A tyrosine on a helix of the archaeal protein PurS lies amid the site considered here, with charged residues along the same helix and a strand and loop alongside. The binder is a 93-residue minibinder. All structures and effects on binding are computational predictions, with nothing measured.

Target sequence: MKKFRVEVILKCKRAARDPEGETIRENLLLVHGFKNVESIRTGKYLEFIVKANDVEEAMKEVYRALNELRIFNPVIHELKVSVE

Starting binder: MKKKVKLSEKNFEEIIKIGELLAEKYGEKVEEYEIEESDYENYQPIHLYLKNKVIDVYVMEPIIIDGKEVVEVNFFIIKKKEGEAKTFYLPLN

Modelled complex:
């Protein structure tokens, strides 16, 4: 088995509110003169170090865990999985 | 033992139809399927085999949206080193 670094990006869907992003833009960027920034979207980065036989097996195991344990909410989140 | 997620024949037919639509985006067709025997209590895996890739499907426990029970179905598609998930909600029948 080999070790794989499986990267997961979890972010709010475009239509969902992102209070952290709104706060950064409104209370920091606009206040300090960065007025051309129209939006900020935040999210979470999860890095899994997984033992697997190949890349596809590693990604499938990570997705299975995220899905089974409800680590993300597909109603309001987008999920991207990748391996370097 | 807890109760298993139930896979109705109607929902299975709907899953195959969605899988065919997703496969078309890659210029492929669903050629075979496998309903994985699983002792997981909270989801039922299904594998849809295309010529050059596999679409992994997870039938989850029902949830309530707008007062109606629906079955959440998650499709996971890998292309090279990137994976993408798509979720559909099917009527509970």
């Amino acid at each position: 088995m080999k070790k794989f670094r499986v990267e997961v990006i979890l972010k709010c869907k475009r239509a969902a509110r992102d209070p952290e992003g709104e706060t950064i833009r409104e209370n920091l960027l606009l206040v300090h003169g960065f007025k051309n920034v129209e939006s900020i979207r935040t999210g979470k980065y999860l890095e899994f170090i997984v033992k697997a036989n190949d890349v596809e097996e590693a990604m499938k195991e990570v997705y299975r865990a995220l899905n089974e344990l409800r680590i993300f909410n597909p109603v309001i989140h987008e999920l991207k999985v990748s391996v370097e | 033992m807890k109760k298993k997620v139930k896979l109705s024949e109607k929902n299975f037919e709907e899953i195959i139809k969605i899988g065919e639509l997703l496969a078309e985006k890659y210029g492929e067709k669903v050629e075979e399927y496998e309903i994985e025997e699983s002792d997981y209590e909270n989801y039922q895996p299904i594998h849809l085999y295309l010529k050059n890739k596999v679409i992994d499907v997870y039938v989850m426990e029902p949830i309530i949206i707008d007062g109606k029970e629906v079955v959440e179905v998650n499709f996971f598609i890998i292309k090279k080193k990137e994976g993408e998930a798509k979720t559909f909600y099917l009527p509970l029948n």

Each step changes the incumbent, the best design so far, and is compared with it. Changes always refer to binder residues.

Step 1 is E72->N/Y89->F. Binder E72, on strand 5, forms a salt bridge with target R70, while Y89, on strand 6, grazes target P74 and V75. The variant ranks lower and has no reliable bound structure. Losing the charge pair is a plausible cause, but the two changes cannot be separated.

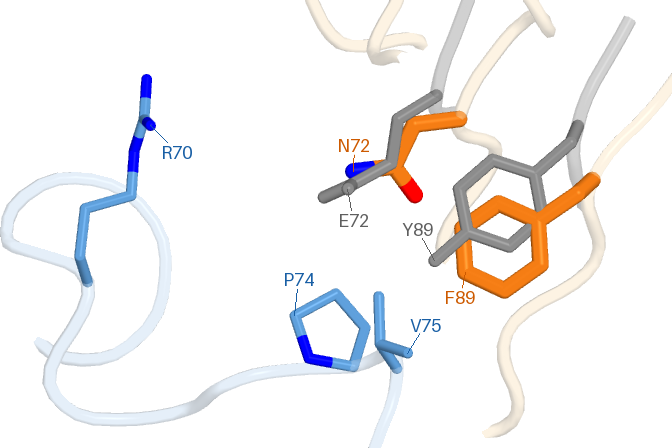
E72->N/Y89->F near target R70, P74 and V75, with old side chains in gray, new ones in orange and target residues in blue. In every panel, a dashed line is a polar contact in that particular model; a bond that most other predictions lack is treated as absent in the text.

Step 2, E84->N, replaces a strand 6 glutamate that pairs with target K80. Predicted binding is improved, and this design becomes the incumbent. The asparagine has no stable partner, though binder Y58 now rests against target N67. The salt bridge is evidently dispensable in the model, but the contacts do not clearly explain the gain.

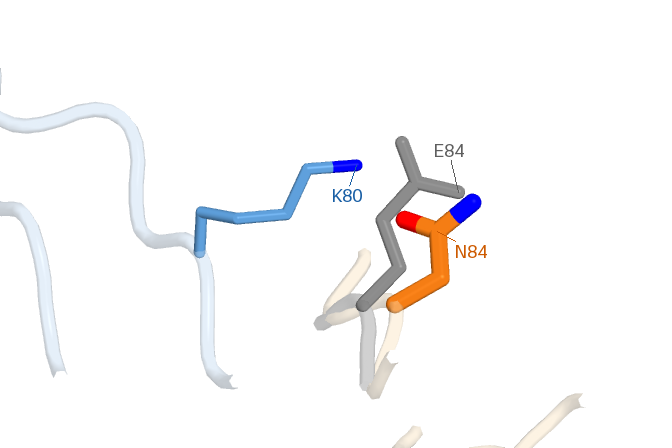
E84->N beside target K80.

Step 3 makes N42->K in a loop that only brushes target E68. It ranks lower. The lysine forms no salt bridge with that glutamate, and the contacts shift: binder Y40 moves from target E68 to R64, while binder E36 loses target R64 and binder Y58 loses target N67. A nearby opposite charge seems of little use unless the two actually pair.

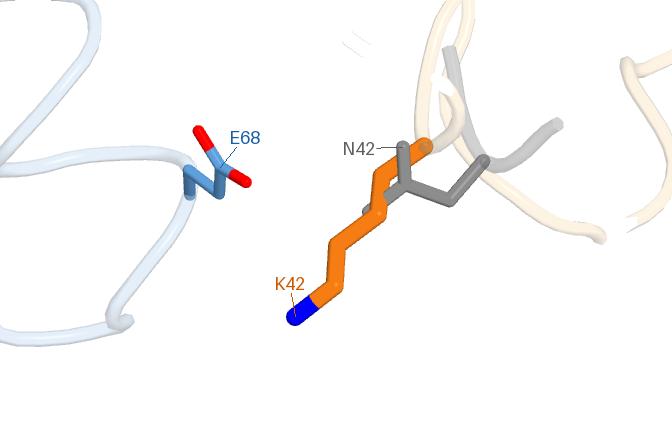
N42->K near target E68, with the old binder superposed on the new pose.

In step 4, V54->H alters a strand 3 valine in marginal contact with target K60. Predicted binding is reduced. The histidine hydrogen bonds to target E56, but binder E36, Y40 and Y58 lose their contacts with target R64, E68 and N67, respectively. Those losses may outweigh the new bond.

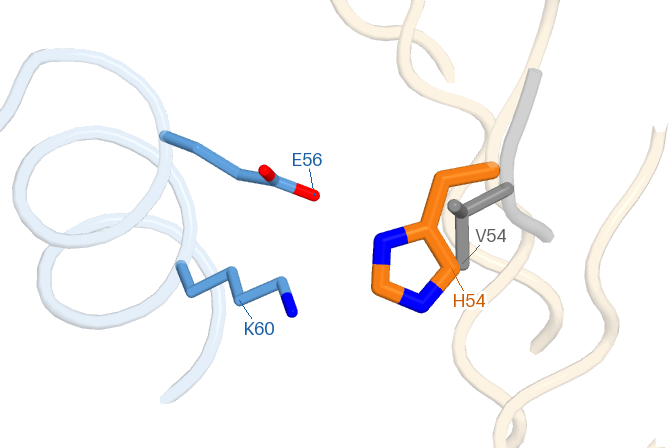
V54->H with target E56 and K60, the old binder overlaid on the new pose.

Step 5, P45->Q, replaces a strand 2 proline at the fringe of target R64. The design ranks lower. Glutamine finds no lasting contact, and binder E36 and Y58 both lose target R64. Proline restricts the backbone, so it may help position its neighbors.

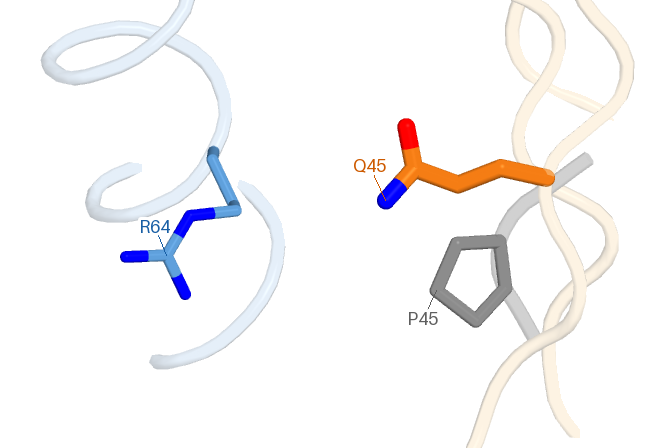
P45->Q near target R64.

Step 6 is Y58->W, on strand 3, where the tyrosine lies against target Y63, R64 and N67. Predicted binding is greatly reduced, and no dependable pose emerges. The larger indole ring probably fits poorly against the helix in this version of the interface.

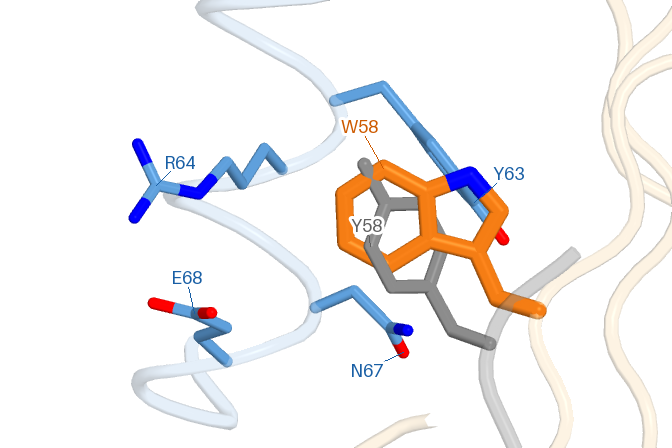
Y58->W facing target Y63, R64, N67 and E68.

Step 7 combines Y43->T/Y58->W. Binder Y43, on strand 2, both contacts and hydrogen bonds to target E68, and Y58 sits as before. This ranks far lower, again with an uncertain placement. Threonine is probably too short to replace the tyrosine, but the tryptophan alone gives a similar result, so the cost at position 43 is unknown.

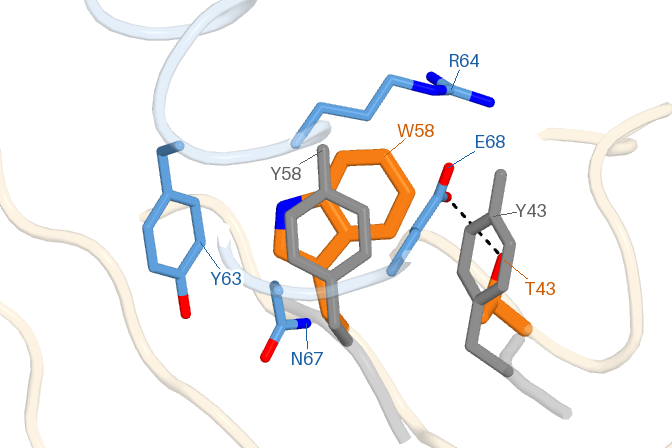
Y43->T/Y58->W with target Y63, R64, N67 and E68.

Step 8 introduces Y89->L. In the incumbent, this tyrosine hydrogen bonds to the backbone of target V75. Predicted binding is reduced. Leucine cannot make that bond and holds no steady contact, and the bond from binder Y43 to target E68 also disappears. The tyrosine may help steady this edge of the interface.

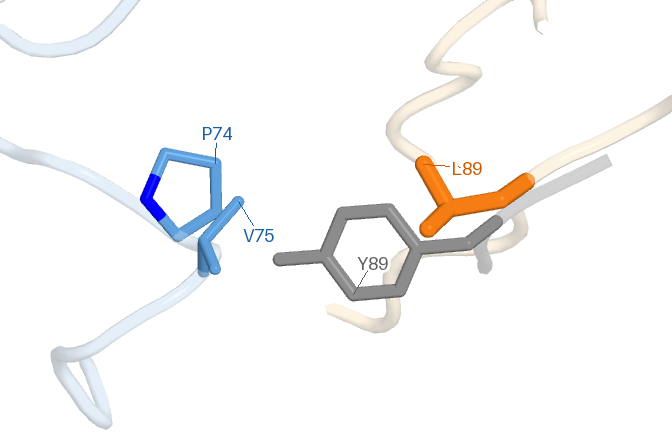
Y89->L near target P74 and V75.

Step 9, E36->Q, neutralizes a loop glutamate paired with target R64. The variant ranks lower. Glutamine does not keep the contact, and binder Y40 and Y43 lose interactions with target E68. Because the two side chains are similar in size, the charge is probably what matters at this stage.

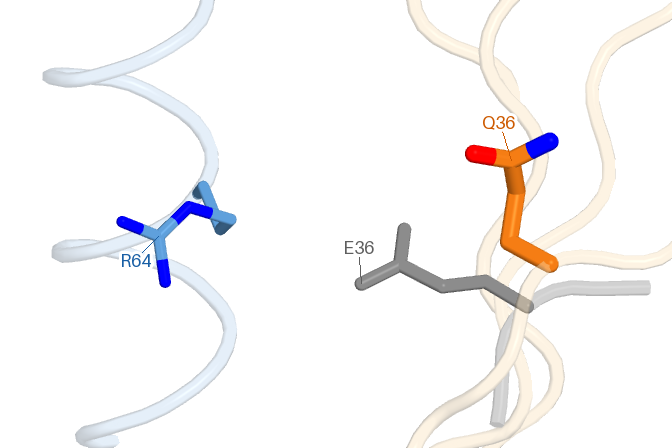
E36->Q beside target R64.

Step 10 is N74->W/Y89->I. Binder N74, on strand 5, hydrogen bonds to target N67, and Y89 to the backbone of target V75. Predicted binding is sharply reduced, with no trustworthy model of the complex. Both bonding groups are removed and tryptophan may crowd the site, so either change could be responsible.

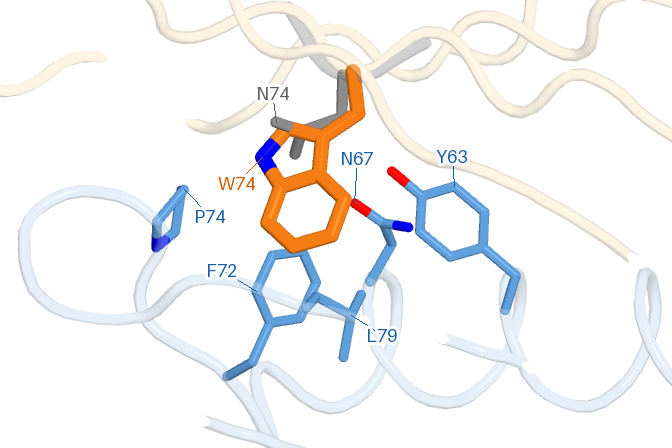
N74->W among target Y63, N67, F72, P74 and L79, with the variant superposed on the earlier design's pose.

Step 11 changes two loop residues, Y40->E/E61->K. Binder Y40 lies against target E68 and hydrogen bonds to it, whereas E61 has no regular partner. The pair ranks lower. The lysine also stays unengaged, and the new glutamate sits close to target E68, making repulsion between like charges the likelier explanation.

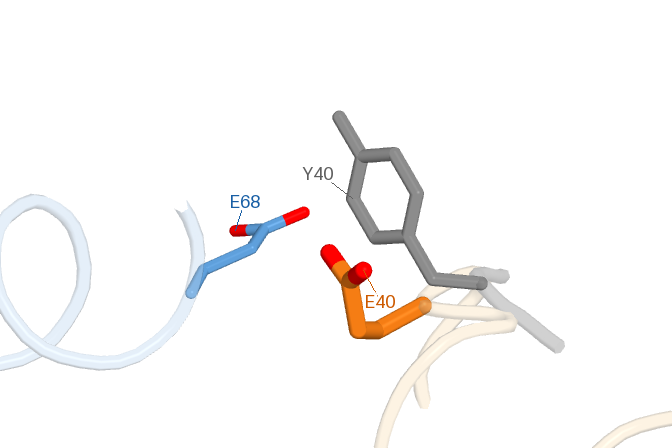
Y40->E near target E68, with the old binder overlaid on the new pose.

Step 12 is V54->H/F76->Y. Binder V54 skims target K60, and F76, on strand 5, packs against target Y63 and V81. Predicted binding is improved, and both changes are carried forward. Binder H54 contacts and hydrogen bonds to target E56. Binder Y76 nestles among target Y63, N67, F72 and L79 and hydrogen bonds to N67, while the backbone of binder I77 gains a bond to target Y63. Since V54->H alone ranked lower, the tyrosine is the likely source of the gain, alone or together with the histidine. Its ring suits the nonpolar residues, and its hydroxyl offers the asparagine a partner.

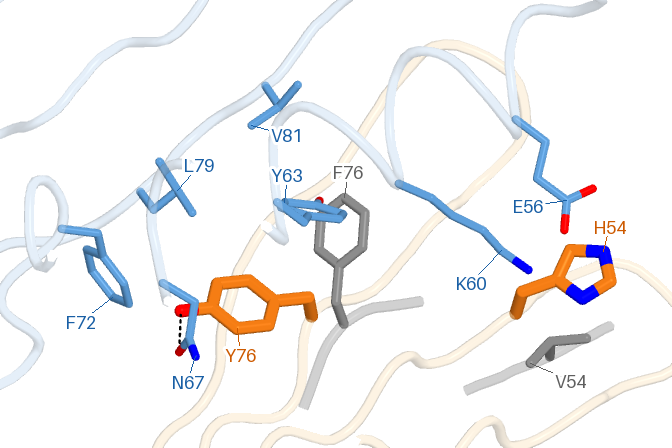
V54->H/F76->Y with target E56, K60, Y63, N67, F72, L79 and V81.

Step 13, Y76->H, alters that same ring, which touches target Y63, N67, F72 and L79. It ranks lower. Histidine keeps the hydrogen bond to target N67 and the packing on Y63 and F72, but no longer covers L79, and the bond from binder I77 is lost. The position appears to need the larger ring as well as a polar group.

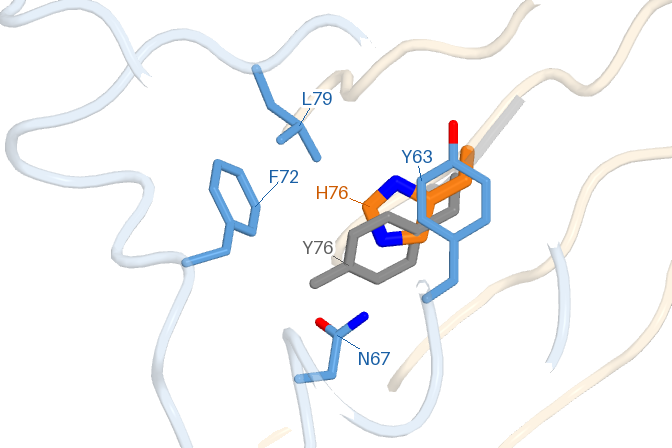
Y76->H among target Y63, N67, F72 and L79.

Step 14 makes Y26->F/K80->G. Binder Y26, on helix 1, has no consistent target contact, and binder K80, in a loop, lightly touches target V55 and M59. The design ranks higher and becomes the incumbent. Contacts are essentially unchanged and do not explain the result. Glycine may ease the turn, or phenylalanine may suit the binder's own fold.

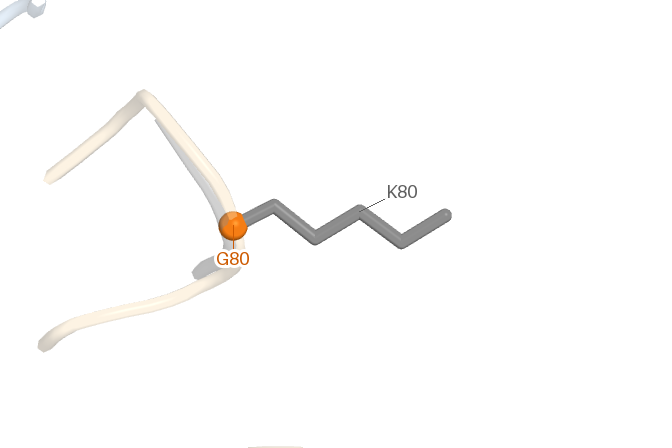
K80->G, with no target residue close enough to be drawn.

In step 15, D56->V replaces a strand 3 aspartate that rests on target K60, with no salt bridge in the incumbent. Predicted binding is improved, and the change is kept. Valine holds the same contact, although binder E36 loses its pairing with target R64. Valine favors strands and can lie along the hydrocarbon stem of lysine, either of which could account for the gain.

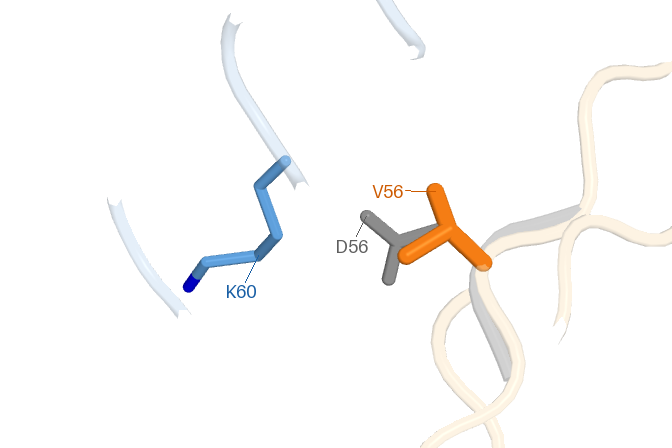
D56->V against target K60.

Step 16 is I78->R/E82->R. Binder I78, on strand 5, spans target E56, M59, K60 and Y63, while E82, on strand 6, has only glancing contact with target M59, V81 and S82. The variant ranks far lower. Binder R78 forms a salt bridge with target E56 but gives up K60 and Y63, and binder H54 loses its bond to that glutamate. Binder R82 remains peripheral. The charge pair seems a poor exchange for nonpolar packing, though neither change is tested alone.

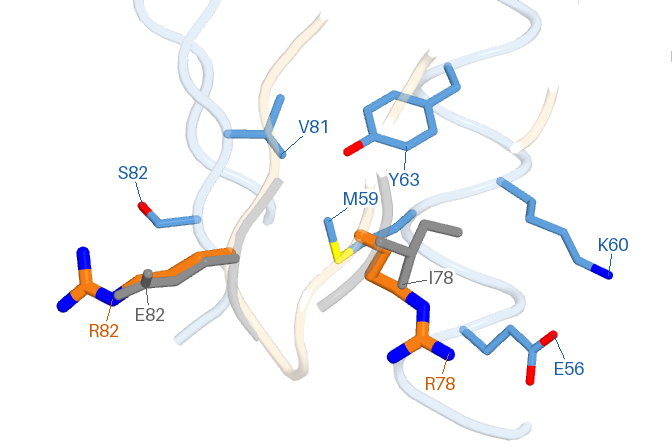
I78->R/E82->R with target E56, M59, K60, Y63, V81 and S82.

Step 17 introduces G80->M/A85->L. Binder G80 is at the margin of target V55 and M59, and A85, on strand 6, sits against target F72 and L79. Predicted binding is greatly reduced, and the binder cannot be placed with confidence. Leucine may overfill a space suited to a methyl group, or the loss of glycine may strain the loop.

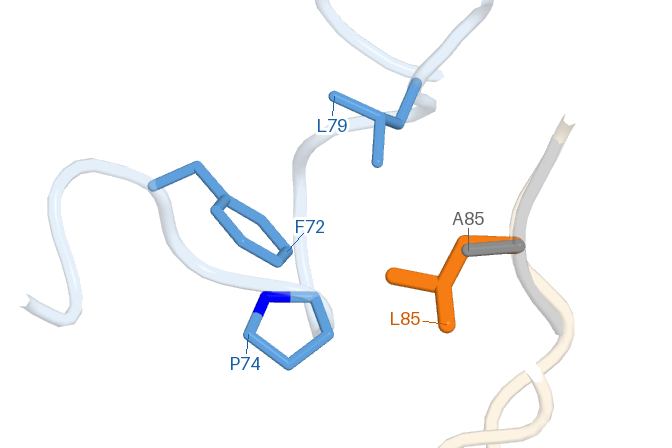
A85->L near target F72, P74 and L79.

Step 18 is Y58->W/N74->D. Binder Y58 now lies on target R64 and N67, and N74 hydrogen bonds to the latter. The design ranks lower. This time the tryptophan is accommodated and also reaches target Y63, but the aspartate loses the hydrogen bond and only grazes target N67 and P74. That loss may contribute, although every variant with tryptophan at position 58 has ranked lower.

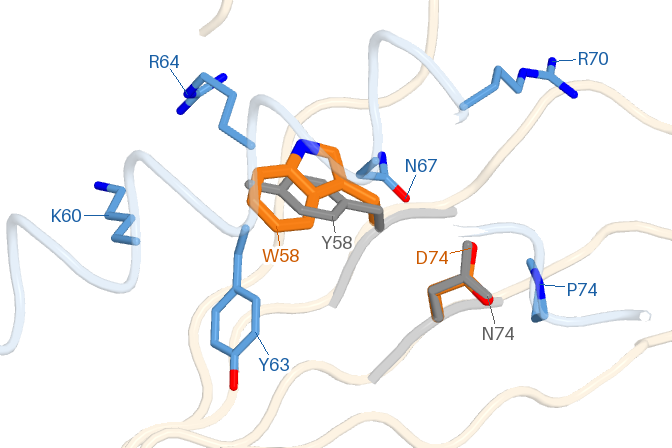
Y58->W/N74->D with target K60, Y63, R64, N67, R70 and P74.

The best design overall is that of step 15, carrying Y26->F/V54->H/D56->V/F76->Y/K80->G/E84->N. It ranks far higher than the start, and its interface is predicted with confidence.

Final binder: MKKKVKLSEKNFEEIIKIGELLAEKFGEKVEEYEIEESDYENYQPIHLYLKNKHIVVYVMEPIIIDGKEVVEVNFYIIKGKEGNAKTFYLPLN

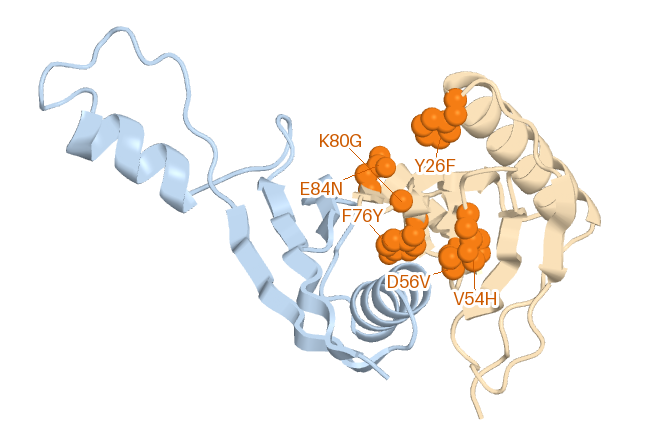
The final complex, with the target in pale blue, the binder in pale orange and side chains that differ from the start as orange spheres.

The predictions favor a binder sheet that covers the target helix around Y63 and pairs with the neighboring target strand, here through backbone bonds from binder K81 and G83 to target V83 and V81. At the center they favor tyrosine at binder position 76, combining ring packing with a hydrogen bond to target N67, and tyrosine at 58. Compact nonpolar residues flank these: valine at 56 on target K60, isoleucine at 78 across target M59 and Y63, and alanine at 85 on target F72 and L79. The best design also keeps polar matches from binder Y43, H54, E72 and N74 to target E68, E56, R70 and N67, respectively, although their separate benefits are not established.

The predictions disfavor tryptophan at binder position 58, histidine at 76 and the loss of P45 or Y89. Paired changes also caution against bulk at 74 or 85, charge at 78 and an acid beside target E68. Salt bridges are an unreliable guide, since the best design does without the starting ones to target K60, R64 and K80.